A phenylalanine, the only aromatic residue in the patch, sits among aliphatic and charged side chains on a mostly helical face of the target, ferredoxin. The binder is a nanobody, numbered sequentially along its chain rather than by an antibody scheme.

Target: MNQQYQDCLEACKKCLEACNHCFDACLSEEDVKMMADCIRSDRECADACAFAITAMQSNSPHVREICGLCAEICEACADECAKHDHDHCQHCAEACRKCAEECRKMAV

Starting nanobody: QVQLVESGGGLVQAGGSLRLSCAASGFTGIPDVMAWYRQAPGKEREWVAAISTYSGTTKYADSVKGRFTISRDNAKNTVYLQMNSLKPEDTAVYYCYVLDYGEYWGQGTQVTVSA

Here is the predicted structure of the unmutated complex.
Amino acid sequence: MNQQYQDCLEACKKCLEACNHCFDACLSEEDVKMMADCIRSDRECADACAFAITAMQSNSPHVREICGLCAEICEACADECAKHDHDHCQHCAEACRKCAEECRKMAV
Amino acid sequence: QVQLVESGGGLVQAGGSLRLSCAASGFTGIPDVMAWYRQAPGKEREWVAAISTYSGTTKYADSVKGRFTISRDNAKNTVYLQMNSLKPEDTAVYYCYVLDYGEYWGQGTQVTVSA
């Protein structure tokens, strides 16, 4: 298996897991509205990662474009999550940045 | 235009029950998160419960766990708060909150629990 392809797939899977966890953890904060931007970003990023995973696993002819979009969404999610001190937000930001890095390699 | 319409508030004796509804309209799809907040006189608005319309996950503030239940009807874009075993401390204006690409608040409905 192509190592770059495998690395991107693994990064997207970890990002998906981190975004879903962060989404649910943000719902437990005492002021959900304070986390609104993070929650919205997590949902969008999780959806993008799931789409990219499917595209890579099915050998879609559109994998380059899908990963390019995923990288943009993941970077925005990482920027938003990094603003928050919660452990789940910081973990999500790290996973999203790694995912964006790998997705940009796939989009070249 | 997005609109949130709360209903179901009122006066109830301690130990009683009420069911709040919030009908949401004007969204192009199902909102991501729907929640209830409350504000008692002289206090800050506080979160009560939330439901993810995406995953169905529900979360509750510690002060209402086991007494309140949040639920939704996606076909009607309506969120409910079933409030059981009400206490005088639950007296507040209850606000519907919807999170999508924007944040939206209802006008509030008064709940008064008499001793």

Nothing here is measured in a lab: the structures are predicted, and each effect is judged from the computed interface. Every design adds swaps to the working design, meaning the best nanobody so far.

The first design combines Y54H in CDR2 with L99F in CDR3. The nanobody's Tyr54 rests against target Arg43, and its Leu99 against target Ala36 and Ile39. Next to the starting design, this variant is predicted to bind worse. It has no reliable placement on the target. Phenylalanine may be too bulky at 99, but either swap could be responsible.

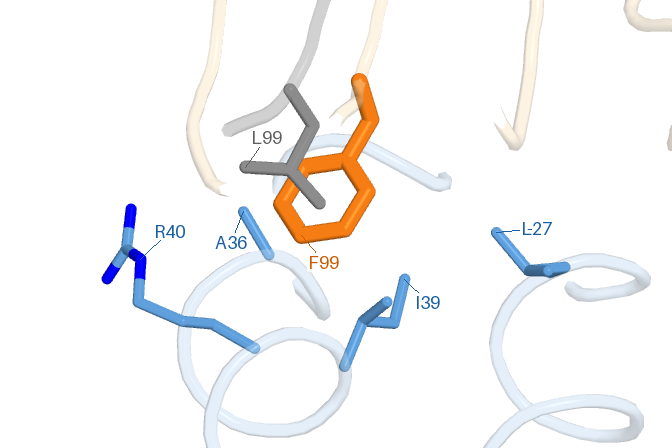
L99F near target Leu27, Ala36, Ile39 and Arg40, with the old side chain gray, the new one orange and target residues blue. These views use one predicted model apiece and draw its polar contacts as dashes; the discussion ignores those that don't recur across predictions.

T57S shortens a CDR2 threonine that grazes target Asp24, while Y97P replaces a CDR3 tyrosine lying against target Lys33. With both introduced, the computed verdict is impaired binding, and the pose is uncertain. Proline removes the ring and a backbone NH, making it the likelier culprit.

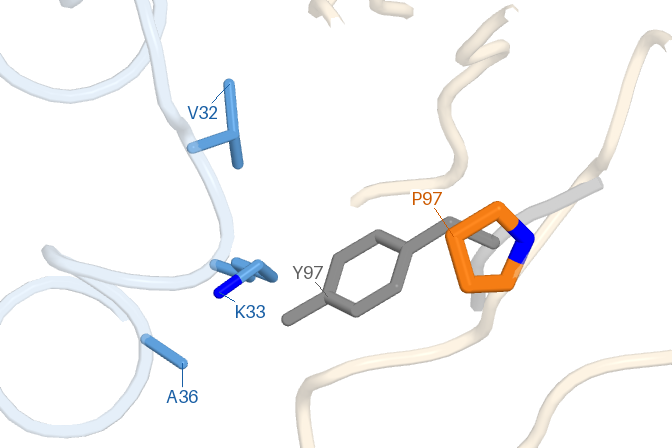
Y97P laid onto the earlier pose, beside target Val32, Lys33 and Ala36.

Y54L changes the tyrosine on target Arg43, and D100H changes a CDR3 aspartate at the fringe of target Arg40. The short version: likely no change in predicted binding. The new Leu54 meets target Asn20 and Phe23, while His100 finds no lasting partner. One contact may simply substitute for another, and the starting design stays.

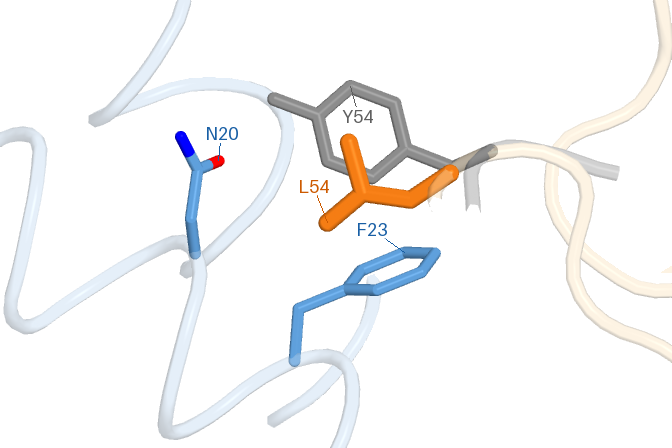
Y54L near target Asn20 and Phe23, with the old binder laid onto the new pose.

D32L removes a CDR1 salt bridge to target Arg43, and L99I reshapes the side chain on target Ala36 and Ile39. This variant is modelled to bind better and becomes the working design. Its Leu32 lies against target Arg40 and Arg43, and its Ile99 against Ala36 and Arg40. The nanobody's Val33 also reaches target Ile39, and the CDR3 backbone hydrogen-bonds to Arg40, though Ser52 loosens from target Phe23. Arginine has a hydrocarbon stem, and covering it may be worth more than pairing with its exposed tip. The credit belongs to the pair.

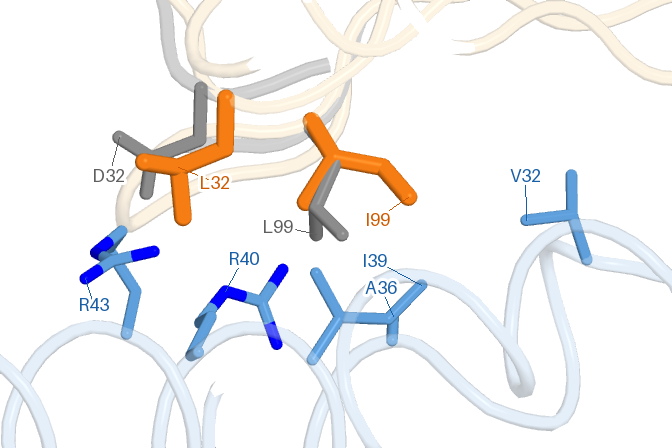
D32L and L99I among target Val32, Ala36, Ile39, Arg40 and Arg43.

T57N alters a threonine now resting on target Leu27. The predicted verdict is no change, so it is not kept. Asn57 instead sits against target Asp24 and hydrogen-bonds to it, plausibly an even trade of nonpolar for polar contact.

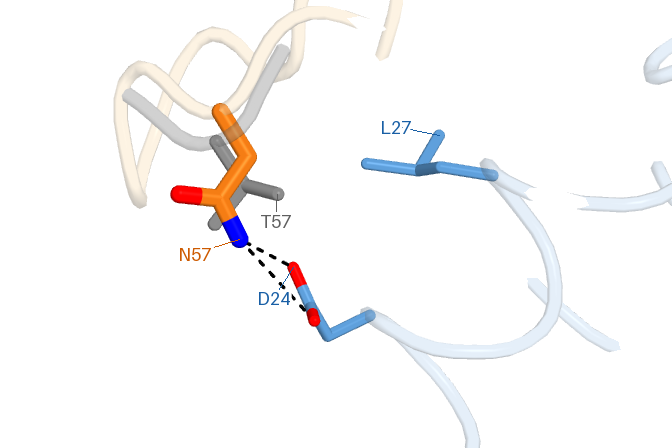
T57N beside target Asp24 and Leu27.

Next come A50V, S52G and D100A. The nanobody's Ala50 has no regular partner, Ser52 skims target Phe23, Asp24 and Leu27, and Asp100 hydrogen-bonds through its backbone to target Arg40. In short, better binding is expected, and all three carry forward. Val50 now meets target Val32, and framework Trp47 settles against target Glu30 and Asp31. Gly52 and Ala100 make only glancing contact, and the CDR3 backbone bonds from 100 and 102 go. Filling space beside the target's valine is a reasonable explanation, though not an isolated one.

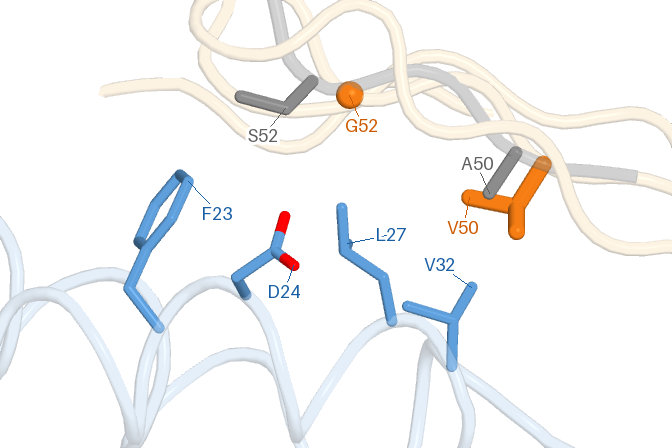
A50V and S52G with target Phe23, Asp24, Leu27 and Val32.

L32A and A35K both fall in CDR1. The nanobody's Leu32 by now touches target Phe23, Ile39, Arg40 and Arg43, while Ala35 just brushes target Val32. Against the working design, predicted binding is far worse, with no dependable pose. Alanine probably leaves a gap, and lysine may force a long, charged chain into tight quarters.

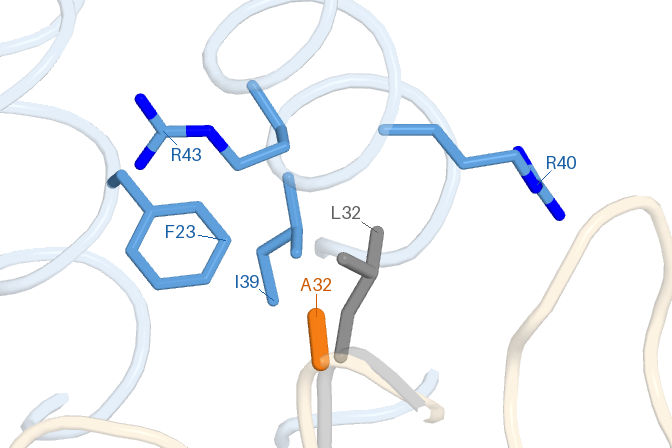
L32A laid onto the earlier pose, with target Phe23, Ile39, Arg40 and Arg43.

Y54D replaces the ring on target Arg43, and Y101V replaces a CDR3 tyrosine whose backbone hydrogen-bonds to target Arg40. Introduce both and the computed verdict is improvement, giving a new working design. Asp54 forms a salt bridge with Arg43, while Val101 only skims Arg40. The charge pairing may help, but so might shedding a bulky ring.

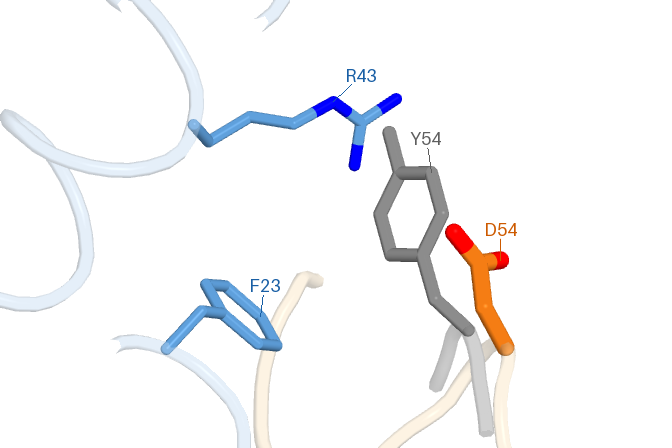
Y54D near target Phe23 and Arg43.

V33L, G102T and E103R arrive together. The nanobody's Val33 sits on target Leu27 and Ile39, and Gly102 grazes target Arg40. Its Glu103 touches target Ala36 and salt-bridges to Arg40, despite lying near the like-charged target Asp37. The short version: binding is predicted to be far worse. No convincing complex emerges. Arginine at 103 would turn attraction to Arg40 into repulsion, and leucine may overfill the space at 33.

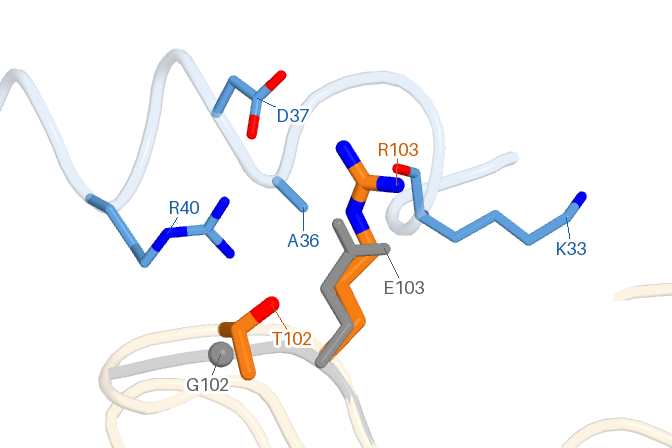
E103R and G102T laid onto the earlier pose, near target Lys33, Ala36, Asp37 and Arg40.

G102T alone tests that glycine at the edge of target Arg40. This variant is modelled to bind as well as the working design, which stays. Thr102 makes the same faint contact, so the previous loss more likely comes from V33L, E103R or the combination.

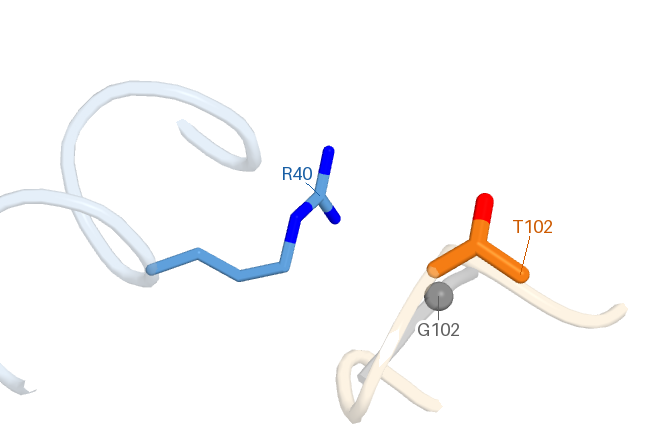
G102T beside target Arg40.

T53I changes a CDR2 threonine with no consistent target contact. The computed verdict is no change, and it is dropped. Ile53 only brushes target Arg43, while the nanobody's Leu32 loses target Phe23. The added hydrocarbon apparently finds little to cover.

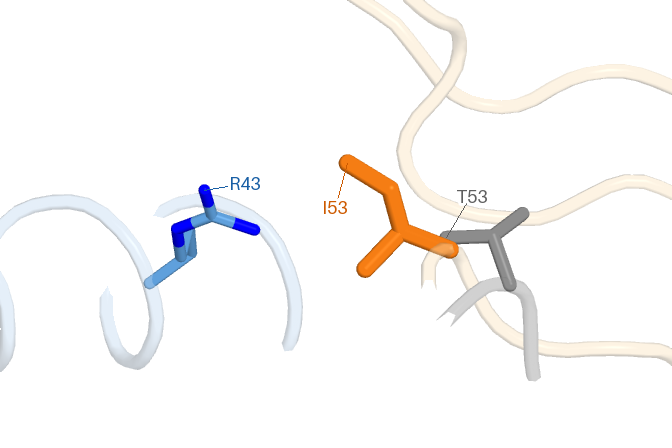
T53I near target Arg43.

K59N shortens a CDR2 lysine resting on target Ser28. In brief, predicted binding is better, and the swap joins the working design. Asn59 hydrogen-bonds to the backbone of target Leu27 and Ser28. A short amide suits exposed backbone near a helix end, and probably gives up less flexibility than lysine. The gain comes despite losing the salt bridge from Asp54 to target Arg43, so that bridge looks dispensable.

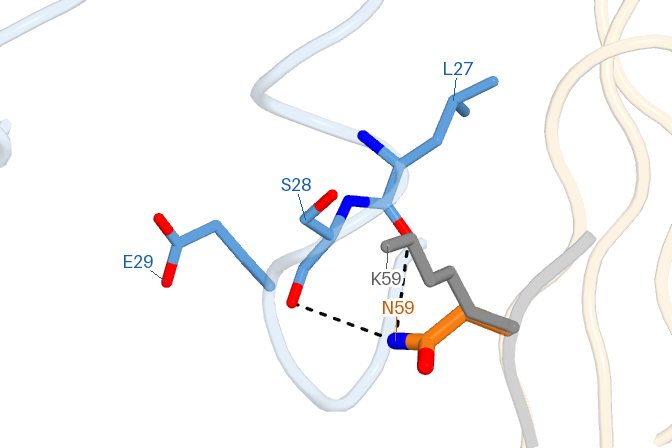
K59N with target Leu27, Ser28 and Glu29.

A100P and G102S change CDR3 residues that only skim target Arg40. Next to the working design, the variant is expected to bind far worse. Pro100 still grazes Arg40 and Ser102 has no stable partner, but neighbors suffer: Ile99 loses Arg40, and Glu103 leaves target Ala36. Since threonine is tolerated at 102, proline distorting the loop is the more plausible cause.

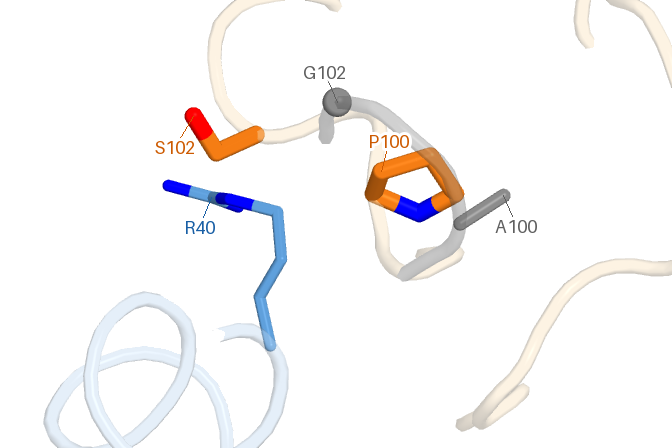
A100P and G102S near target Arg40.

G52D, Y97G and I99L come next. The nanobody's Gly52 brushes target Leu27, Tyr97 lies on target Val32 and Lys33, and Ile99 covers target Ala36, Ile39 and Arg40. The predicted verdict is severe impairment, without a trustworthy pose. Losing the ring and placing a charge by a leucine could each hurt, and the effects cannot be separated.

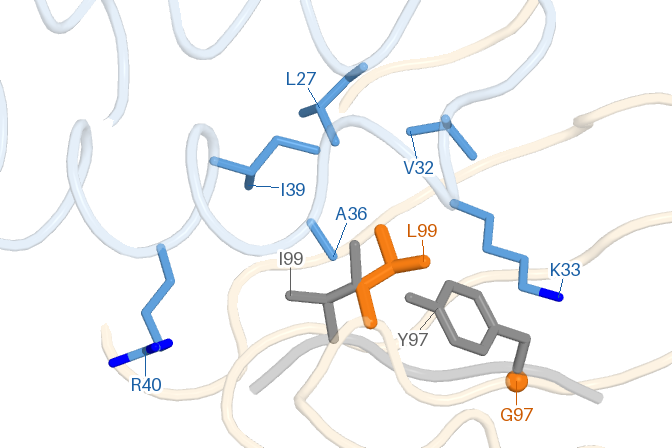
I99L and Y97G with target Leu27, Val32, Lys33, Ala36, Ile39 and Arg40.

V101I enlarges a valine on the margin of target Arg40. The short version: likely no change in modelled binding, and valine stays. Ile101 is just as peripheral, so its extra carbon presumably buries little.

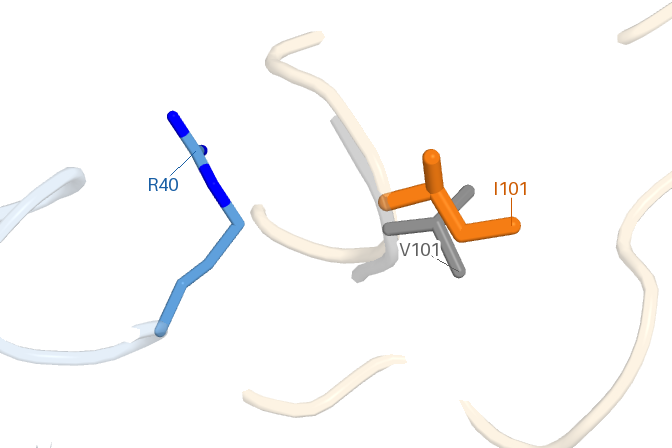
V101I beside target Arg40.

V33W, V50R and V101S replace valines that respectively touch target Leu27 and Ile39, touch target Val32, and skim target Arg40. This variant is computed to bind far worse than the working design. The nanobody lands elsewhere, with Trp33 on target Gln90, His91 and Glu94, Arg50 salt-bridged to target Asp85 and Asp87, and Ser101 just reaching target Glu17. The large side chains probably cannot fit the original site, and the new contacts do not compensate.

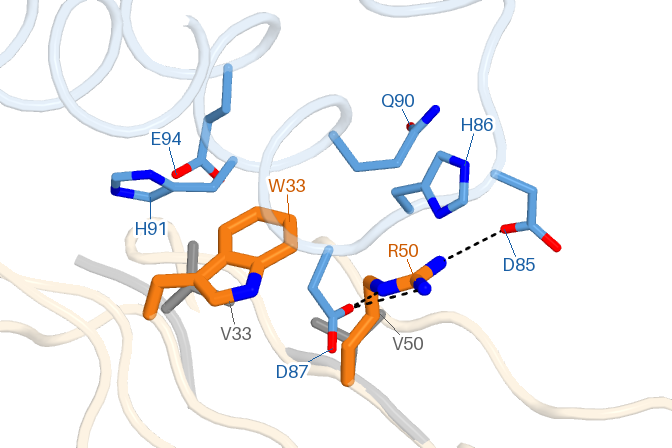
V33W and V50R near target Asp85, His86, Asp87, Gln90, His91 and Glu94, with the old binder laid onto the new pose.

T57Y and A100Y both add rings. The nanobody's Thr57 now touches target Asp24 and Leu27 and hydrogen-bonds to Asp24, while Ala100 grazes target Arg40. With both in, the predicted verdict is impairment. Tyr57 lies on target Leu27 and Ser28 and bonds to the Ser28 backbone, while Tyr100 remains marginal. Losing Asp24 may matter, but the contacts do not clearly explain the drop.

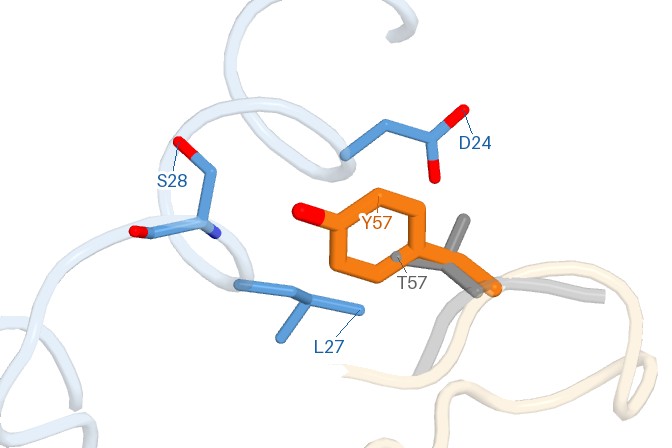
T57Y with target Asp24, Leu27 and Ser28.

L32F enlarges the leucine on target Phe23, Arg40 and Arg43, and I99L changes the isoleucine on target Ala36, Ile39 and Arg40. In short, far worse binding is predicted. Phe32 keeps the same partners, but Leu99 loses Arg40 and the nanobody's Glu103 leaves Ala36. The Asp54 salt bridge returns and hydrogen bonds appear to target Asp24 and Arg40, without rescuing the design. Poorer shape fit is a plausible cause, from either swap or both.

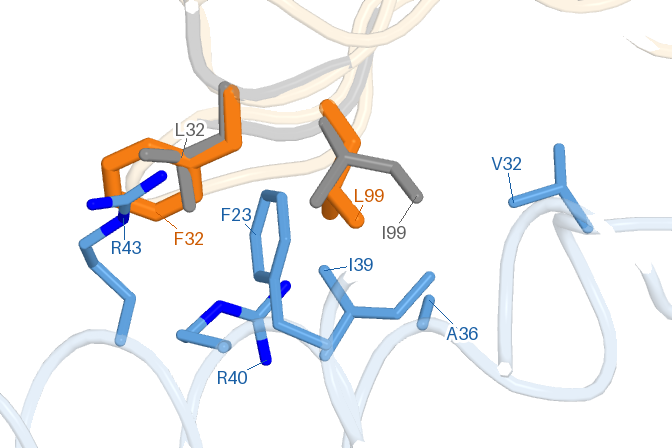
I99L and L32F among target Phe23, Val32, Ala36, Ile39, Arg40 and Arg43.

The best design overall carries D32L, A50V, S52G, Y54D, K59N, L99I, D100A and Y101V. It is predicted to bind far better than the start, although confidence in its interface is only moderate.

Final nanobody: QVQLVESGGGLVQAGGSLRLSCAASGFTGIPLVMAWYRQAPGKEREWVAVIGTDSGTTNYADSVKGRFTISRDNAKNTVYLQMNSLKPEDTAVYYCYVIAVGEYWGQGTQVTVSA

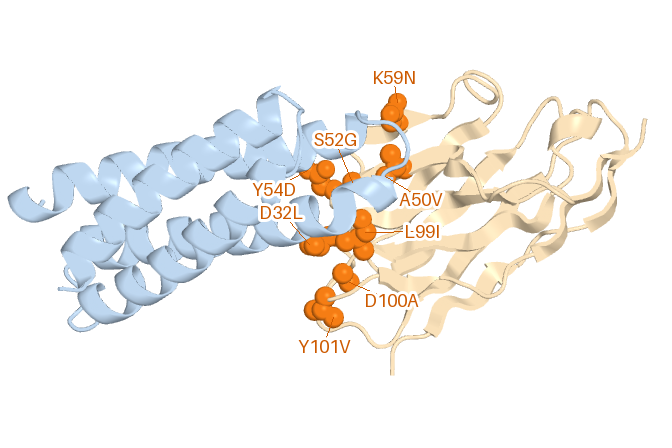
The final complex, with the target pale blue, the binder pale orange and side chains that differ from the start as orange spheres.

For this target, the predictions favor modest aliphatic side chains at the center. That means nanobody Leu32 on target Phe23 and the arginines at 40 and 43, Val33 on target Leu27 and Ile39, Val50 on target Val32, and Ile99 on target Ala36, Ile39 and Arg40. The nanobody's aromatic Tyr97, Tyr37 and Trp105 flank target Lys33, and its Trp47 covers target Glu30 and Asp31, although those last three rings are never varied.

At the rim, the models favor short polar groups on the nanobody: asparagine at 59 for the target backbone, the clearest single gain, and threonine or asparagine at 57 for target Asp24. The best design also keeps its Glu103 facing target Arg40. Nanobody positions 53, 101 and 102 tolerate the modest swaps tried singly.

The predictions argue against bulky or charged residues in the nonpolar center, prolines in CDR3, stripping the ring from 97 and reversing the charge at 103, though all these warnings come from combined swaps. An extra salt bridge or hydrogen bond does not by itself signal a better design.